# Fitting a minibinder to a bacterial ester cyclase

The target is an ester cyclase from bacteria. The site in question combines stretches of helix with several loops, and offers a largely hydrophobic surface with some polar side chains and exposed backbone groups. Its partner is a helical minibinder of 87 residues.

Target sequence: MAAQDHVHIVREVFAAWNAHDAEGFLKRLDTKTVWESDVFPAPFAGHEGARQFFKLYVAAFPDLHLDIEQILAAGDSHVLVRWRSTGTHLGPLGAAPATGRKAINHGCTVAEVRQGRVTHAWVYFDNAHMLRQLGLLPAA

Starting binder sequence: MKKILKDFQKYAKDKNIPPDLRELAKALVVFAEAVLNGDDTTEPQKLAEKLIKKRAAKGSDDEDDNDLYLKSIMFWAIIRENKKAAQ

Structure prediction before any mutation:
């Protein structure tokens, strides 16, 4: 599969995030996909895990929007995305009740794509910065 | 964080919650209290992480259990960031 096809697949994953479409998101993922972030002590494995990761943020921010700032194919199997997110904390963020506050974050995702499906994603963003904006941490 | 801590204190004692999630809730309470009191967090944090990793490997088909697991991992993340901010 050509590198441009991998970029297209990852753009569709971001489109599913922006549509808040869990089934569209999962459609692009290998059944053994692994989604992970340093924010959490364990990865989100399989479609069940990926759905949990997706639900966590979409439920918290019903207006979540991700802007792709840069997207690049890397080698034969990886795609790099630099992104910016905006959202209003109007639903629960797991255990954290809605605060009504807005958050703007920047992040990076590295996606591994094999046979037209995302097999692994590494999601990097500043969780402390997000939580401070929501009032869930003291100001810096 | 204190509101979340109160909820988890209830979960830690709720016999209707499966034993593994009750144990995780209890570990998270100890971890959160250690952060709030300025106590050593090494052992409470290690236990909570171990229990999260164990639960992640096990999984569940029960939607309510998965919701509580999701609440638990977010609470862990919030506690850890509060620990970092206090240092």
């Amino acid at each position: 599969m050509a590198a441009q096809d991998h970029v297209h697949i990852v753009r569709e994953v971001f489109a599913a995030w922006n549509a808040h479409d869990a089934e569209g998101f999962l459609k692009r993922l290998d059944t053994k996909t692994v989604w992970e972030s340093d924010v959490f002590p364990a990865p989100f494995a399989g479609h069940e895990g990926a759905r949990q990761f997706f639900k966590l943020y979409v439920a918290a921010f019903p207006d979540l929007h991700l802007d792709i700032e840069q997207i690049l194919a890397a080698g034969d199997s990886h795609v790099l995305v630099r992104w910016r997110s905006t959202g209003t904390h109007l639903g629960p963020l797991g255990a954290a009740p809605a605060t009504g506050r807005k958050a703007i974050n920047h992040g990076c995702t590295v996606a591994e794509v094999r046979q037209g499906r995302v097999t692994h994603a590494w999601v990097y963003f500043d969780n402390a910065h997000m939580l401070r904006q929501l009032g869930l941490l003291p100001a810096a | 964080m204190k509101k979340i801590l109160k909820d988890f204190q209830k979960y830690a004692k709720d016999k209707n919650i499966p034993p593994d999630l009750r144990e995780l809730a209890k570990a998270l309470v100890v971890f959160a209290e250690a952060v709030l009191n300025g106590d050593d967090t090494t052992e409470p944090q290690k236990l909570a992480e171990k229990l999260i990793k164990k639960r992640a490997a096990k999984g569940s088909d029960d939607e309510d259990d998965n919701d509580l697991y999701l609440k638990s991992i977010m609470f862990w993340a919030i506690i850890r960031e509060n620990k970092k901010a206090a240092q």

At the start, the binder's fourth helix makes most of the contacts, with help from the first and third. Each variant swaps one or two binder residues in the best design so far and is compared with that design. All structures and binding changes here come from computer predictions, not from measurements.

## The first helix

Phenylalanine in place of Ile4 is predicted to be damaging. The isoleucine rests against the target's Ala95 and Ala96, whereas the variant has no reliably modelled binding position. A rigid ring may fit this loop less well than a smaller, branched side chain. Ile4 stays.

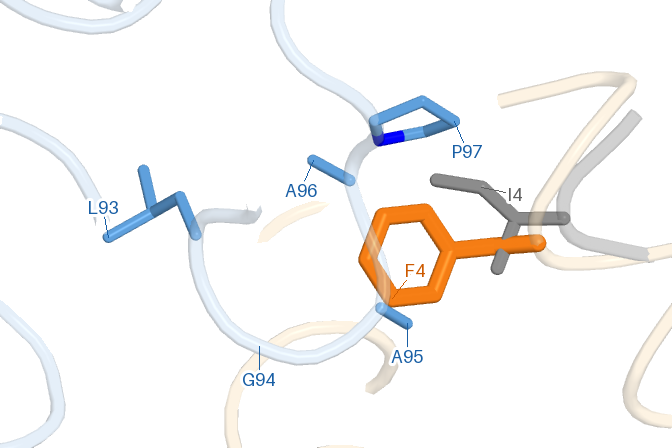
Phenylalanine in place of Ile4, overlaid on the earlier pose beside target residues Leu93 to Pro97, with the old side chain gray, the new one orange and the target's residues blue. Here and below, any dashes link polar atoms that lie close in one sampled model; the text counts only contacts that most of the models share.

## Along the fourth helix

With valine in place of Ser60 and arginine in place of Glu81, the binder is predicted to bind far more weakly. Ser60, in a loop, only grazes the target's Glu48, while Glu81 lies against the target's Ala128, Leu131 and Leu137. The new complex is too uncertain to show what either replacement does, and both are dropped.

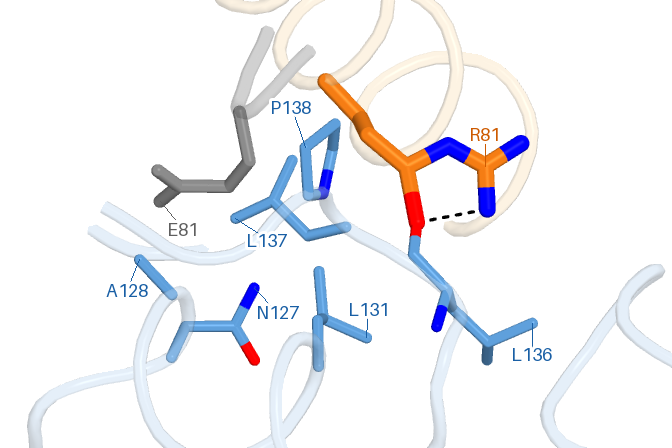
Arginine in place of Glu81, near the target's Ala128, Leu131 and Leu137.

Tryptophans in place of both Leu70 and Ala85 are predicted to be severely damaging. Leu70 leans on the target's Gln52, and Ala85 has no lasting contact. No dependable pose emerges for the variant. A bulky indole could crowd the interface at position 70, though the pair leaves the cause open. Neither swap is kept.

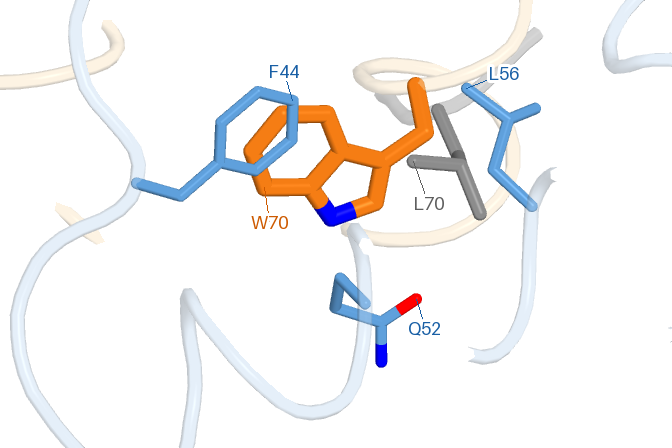
Tryptophan in place of Leu70, beside the target's Phe44, Gln52 and Leu56.

A variant with valine in place of Ile52 and phenylalanine in place of Glu81 is predicted to bind much more weakly. Ile52, on the third helix, touches the target's Pro41, and valine offers less reach. Phenylalanine might seem a natural match for the hydrophobic target residues around position 81, yet the variant cannot be placed with confidence and is set aside.

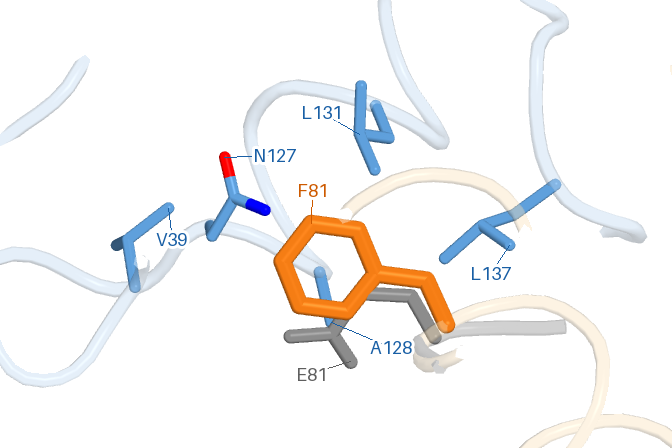
Phenylalanine in place of Glu81, overlaid on the earlier pose near the target's Val39, Ala128, Leu131 and Leu137.

Lysine in place of Glu81, on its own, is predicted to be highly damaging. Where glutamate fits against the target's Ala128, Leu131 and Leu137, lysine yields no trustworthy pose. This isolates position 81 and suggests that it contributes to both earlier losses involving it. Glutamate's shape or charge may matter, although it makes no salt bridge to the target. It stays.

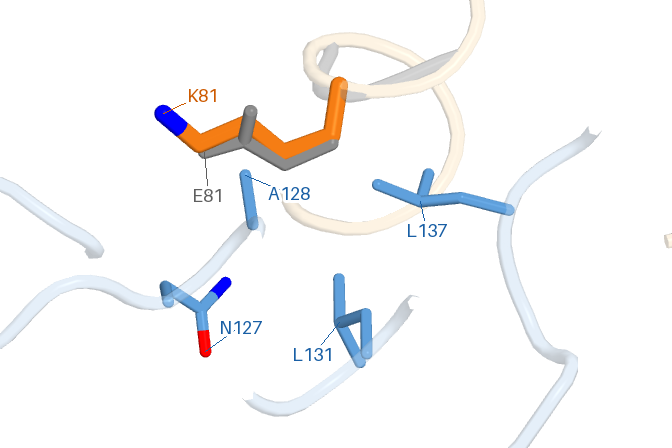
Lysine in place of Glu81, with the target's Asn127, Ala128, Leu131 and Leu137.

## In and behind the contact face

Alanine in place of Val29, together with leucine in place of Ile79, is predicted to be advantageous. These positions, on the second and fourth helices, make no steady contact with the target before or after. Elsewhere, the binder's Ala77 now meets the target's Phe40, and its Asn82 gains a hydrogen bond to the backbone of the target's Leu136. Altered packing within the binder may let the fourth helix settle better. Both swaps are carried forward.

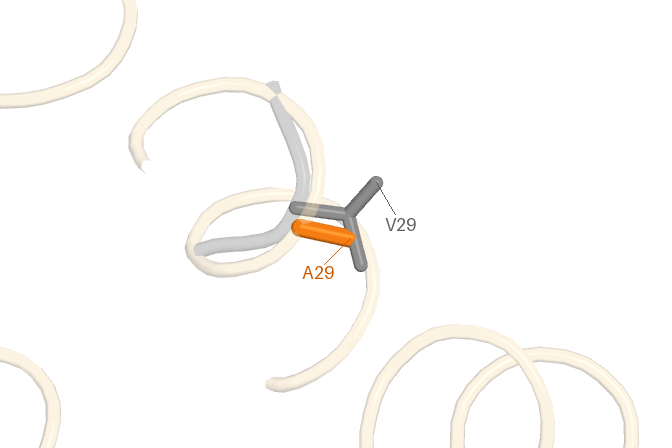
Alanine in place of Val29, with no target residue near enough to draw.

Methionines in place of Phe8 and Arg80 are predicted to weaken binding sharply. On the first helix, Phe8 presses on the target's Ala95, which methionine only brushes. Arg80 donates hydrogen bonds to the backbone of the target's Asp38 and Val39, something a methionine side chain cannot do. Either loss could matter, and a new contact between the binder's Glu81 and the target's Asn127 does not compensate. The pair is discarded.

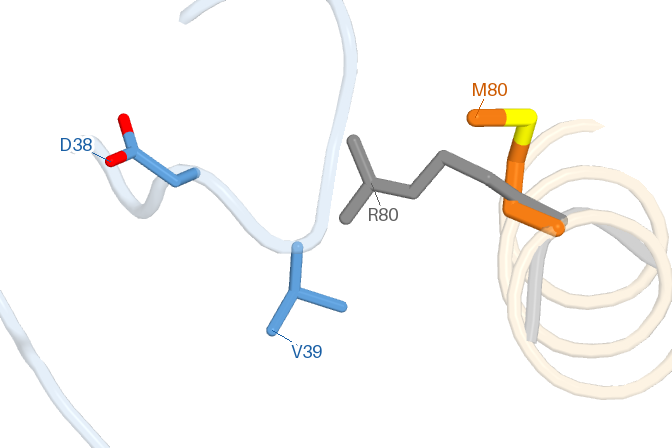
Methionine in place of Arg80, beside the target's Asp38 and Val39.

With glycines in place of Ala56 and Ala77, the design is predicted to bind more weakly. Position 56, on the third helix, loses its faint touch on the target's Ala42 and Pro43. Position 77 trades packing against the target's Phe40 for glancing contacts. Other losses include the salt bridge from the binder's Asp67 to the target's Lys55. Glycine tends to loosen helices, which might explain such distant effects. Both alanines stay.

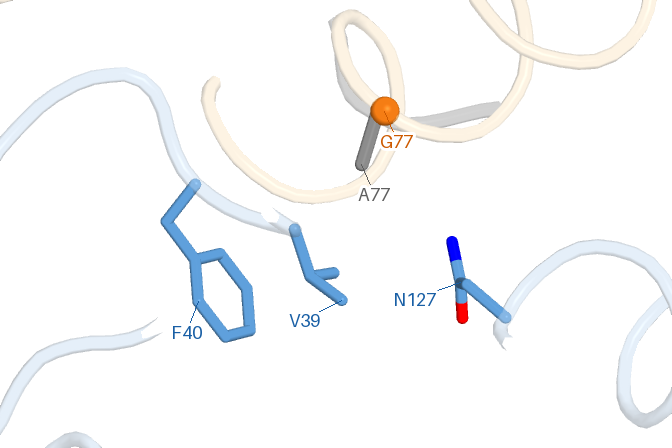
Glycine in place of Ala77, near the target's Val39, Phe40 and Asn127.

## The hydrophobic center and its rim

Tyrosine in place of Met74 is predicted to make the design bind more tightly. Methionine, midway along the fourth helix, sits among the target's Phe40, Leu56, Leu93 and Gly94. Tyrosine keeps all but the glycine, reaches the target's Leu131 and hydrogen bonds to its Asn127. A ring with a polar tip seems to suit this greasy patch and its polar edge, even though the binder's Ala77 loses its hold on the target's Phe40. Tyr74 joins the best design so far.

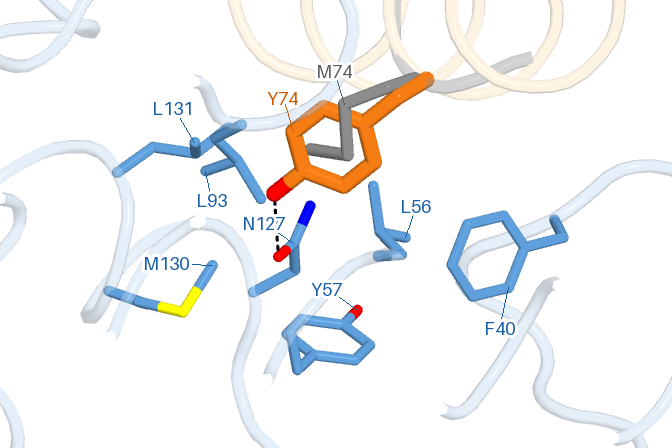
Tyrosine in place of Met74, among the target's Phe40, Leu56, Leu93, Asn127 and Leu131.

Valine in place of Lys71 is predicted to be very damaging. Both side chains touch the target's Gly94 and Ala95, so the local contacts do not explain the result. However, the binder's Ile4, Phe8 and Glu49 lose contact with the target's Ala96, Ala95 and Pro41, respectively. Valine branches close to the backbone and suits helices less well, so it may disturb the bundle. Lys71 is retained.

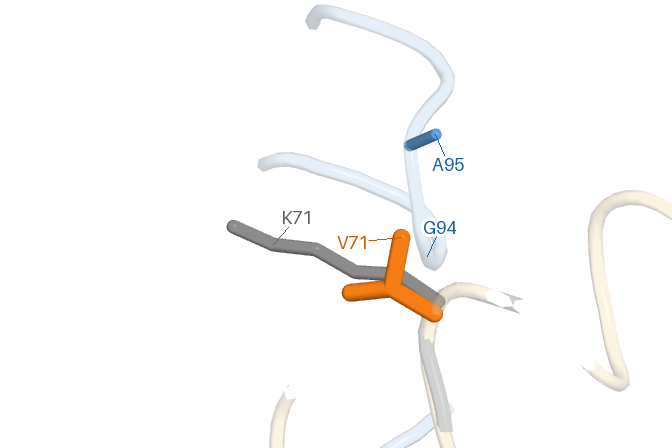
Valine in place of Lys71, next to the target's Gly94 and Ala95.

Phenylalanine in place of Glu49 and histidine in place of Ala77 give a variant predicted to bind far more weakly. Glu49, on the third helix, lies against the target's Pro41, and Ala77 just skims the target's Val39 and Asn127. Histidine may need more room than position 77 offers, but without a reliable pose that remains a guess. Neither swap goes forward.

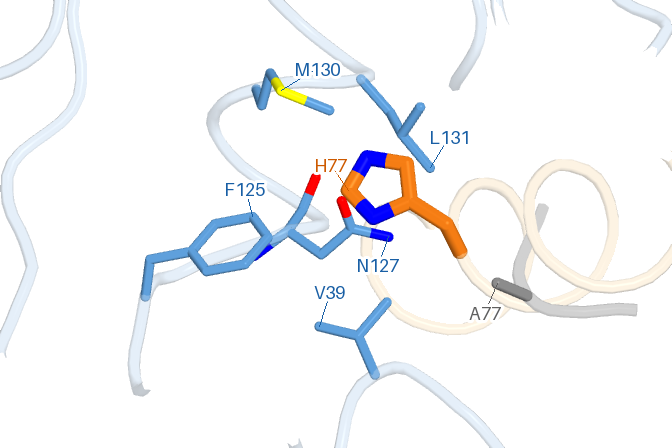
Histidine in place of Ala77, overlaid on the earlier pose near the target's Val39, Phe125, Asn127 and Leu131.

Serine in place of Tyr69, paired with isoleucine in place of Tyr74, is predicted to be strongly damaging. Serine gives up light contact with the target's Ala42 and Gln52. Isoleucine still meets the hydrophobic patch but loses the target's Leu131 and the hydrogen bond to its Asn127. The binder's Asp67 salt bridge also goes, as does a backbone hydrogen bond from its Asn66 to the target's Gln52. The two effects cannot be separated, and the variant is dropped.

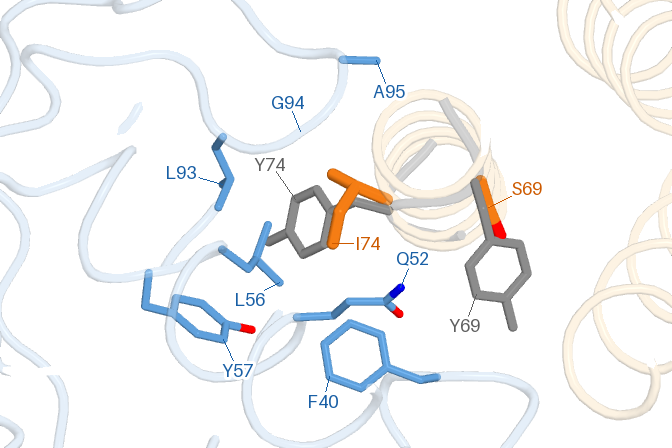
Isoleucine in place of Tyr74 and serine in place of Tyr69, with the target's Phe40, Gln52, Leu56 and Leu93.

Methionine in place of Tyr74 and alanine in place of Lys83 are together predicted to be advantageous. Methionine resumes its earlier contacts, without tyrosine's hydrogen bond. The binder's Ala77 regains the target's Phe40, and its Ile4 reaches the target's Pro97. Position 83 has no steady target contact either way. Since tyrosine outperforms methionine as a single swap, the gain plausibly involves alanine stabilizing the fourth helix, though that swap is not tested alone. Both are carried forward.

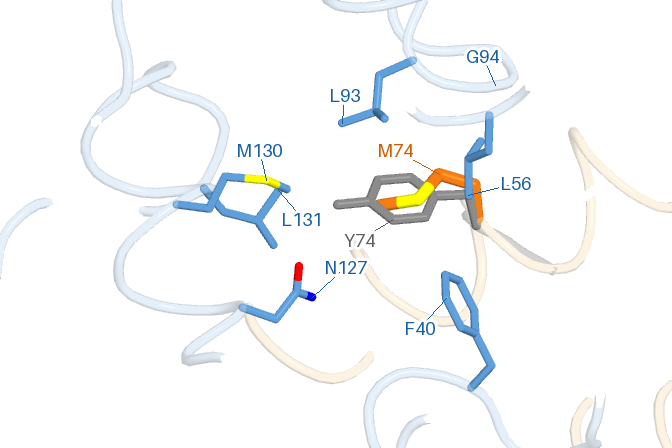
Methionine in place of Tyr74, among the target's Phe40, Leu56, Leu93, Gly94 and Asn127.

## Across the third and fourth helices

With glutamine in place of Tyr69 and phenylalanine in place of Leu70, the binder is predicted to bind much more weakly. Glutamine loses tyrosine's slight contacts. Phenylalanine keeps leucine's partners, the target's Gln52 and Leu56, and adds its Phe44, but the binder's Asp67 no longer pairs with the target's Lys55. Extra hydrophobic contact evidently does not guarantee a better prediction, and the pair is left behind.

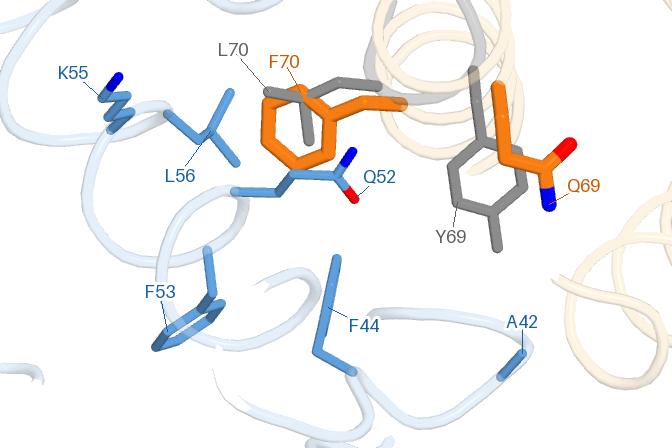
Phenylalanine in place of Leu70 and glutamine in place of Tyr69, near the target's Phe44, Gln52, Lys55 and Leu56.

Histidine in place of Glu49 is predicted to be severely damaging. It exchanges packing on the target's Pro41 for a hydrogen bond to its Tyr124. Meanwhile, the binder loses its Asn66 hydrogen bond, its Asp67 salt bridge and the contact from its Ile73 to the target's Phe40. The new bond seems to come with a shift of the binder that costs more than it brings. Glu49 stays.

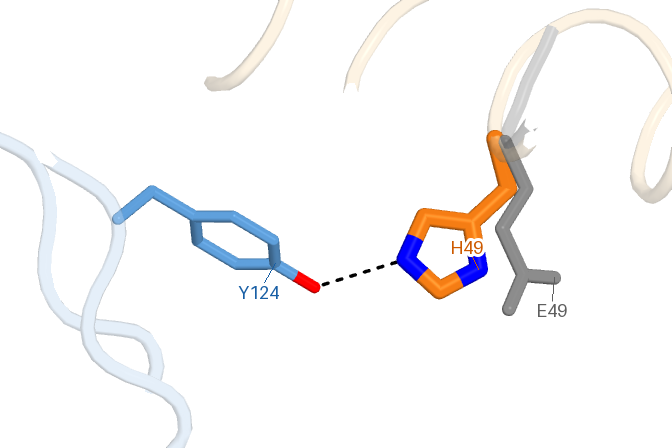
Histidine in place of Glu49, beside the target's Tyr124, with the earlier binder overlaid on the new pose.

Arginine in place of Glu49 and glycine in place of Met74 are predicted to be tolerated, leaving binding about the same. Arginine preserves the contact with the target's Pro41, while glycine gives up nearly all of methionine's packing. Other contacts rearrange: the binder's Ile73 and Ala77 leave the target's Phe40, but its Tyr69, Leu70 and Trp76 gain contacts with the target's Gln52, Lys55 and Val39 backbone, respectively. These gains may offset the losses. The best design so far is unchanged.

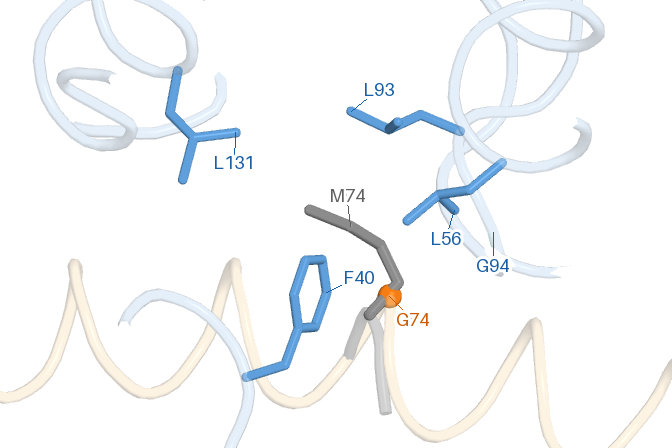
Glycine in place of Met74, with the target's Phe40, Leu56, Leu93, Gly94 and Leu131.

A variant carrying tyrosine in place of Ile78 and phenylalanine in place of Arg80 is predicted to bind more weakly. Position 78 moves its contact from the target's Leu131 to its Leu136. Phenylalanine, like methionine before it, cannot reproduce arginine's hydrogen bonds to the target's backbone, which probably contributes to the loss. Neither swap is kept.

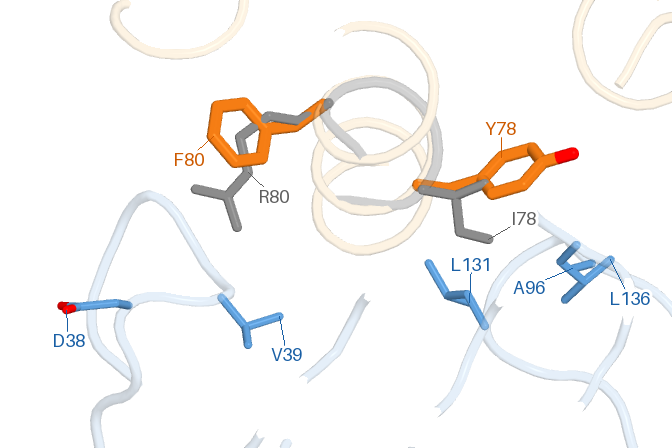
Tyrosine in place of Ile78 and phenylalanine in place of Arg80, near the target's Asp38, Val39, Leu131 and Leu136.

## The whole interface

The best design overall is predicted to bind far more tightly than the start. It carries alanine in place of Val29, leucine in place of Ile79 and alanine in place of Lys83, with position 74 back at methionine. None of the three changed residues steadily touches the target.

Final binder sequence: MKKILKDFQKYAKDKNIPPDLRELAKALAVFAEAVLNGDDTTEPQKLAEKLIKKRAAKGSDDEDDNDLYLKSIMFWAILRENAKAAQ

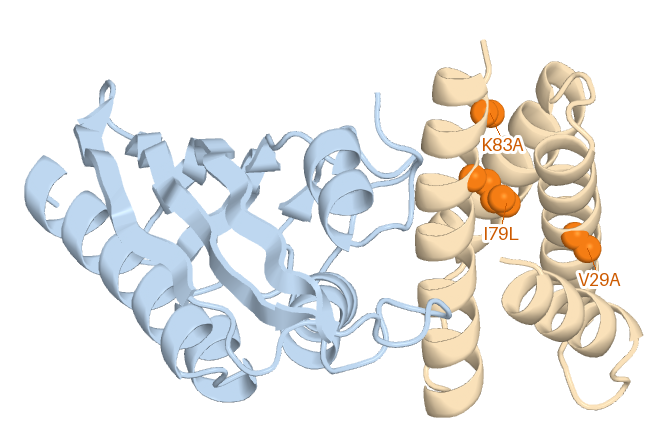
The final complex, with the target pale blue, the binder pale orange and the side chains that differ from the start shown as orange spheres.

The predictions favor a helix that lays Leu70, Ile73, Met74, Ala77 and Ile78 across the target's hydrophobic surface around Phe40, Leu56 and Leu131. Polar contacts hold both ends: the binder's Asn66 and Asp67 engage the target's Gln52 and Lys55, while its Arg80 and Asn82 bond to the target's loop backbones. Single swaps support keeping the binder's Ile4, Lys71 and Glu81. Paired swaps suggest, less firmly, a moderately sized aliphatic side chain at 70, alanine at 77 and a hydrogen bond donor at 80. Position 74 accepts methionine or tyrosine, and even glycine alongside Arg49, while position 49 appears to suit a long, flexible side chain that stays on the target's Pro41.

The predictions argue against positive charge at binder position 81, valine at 71, rings at 4, 49, 70 or 77, and changes that break the Asp67 salt bridge. They favor preserving the contact face and making modest swaps in the residues that support it.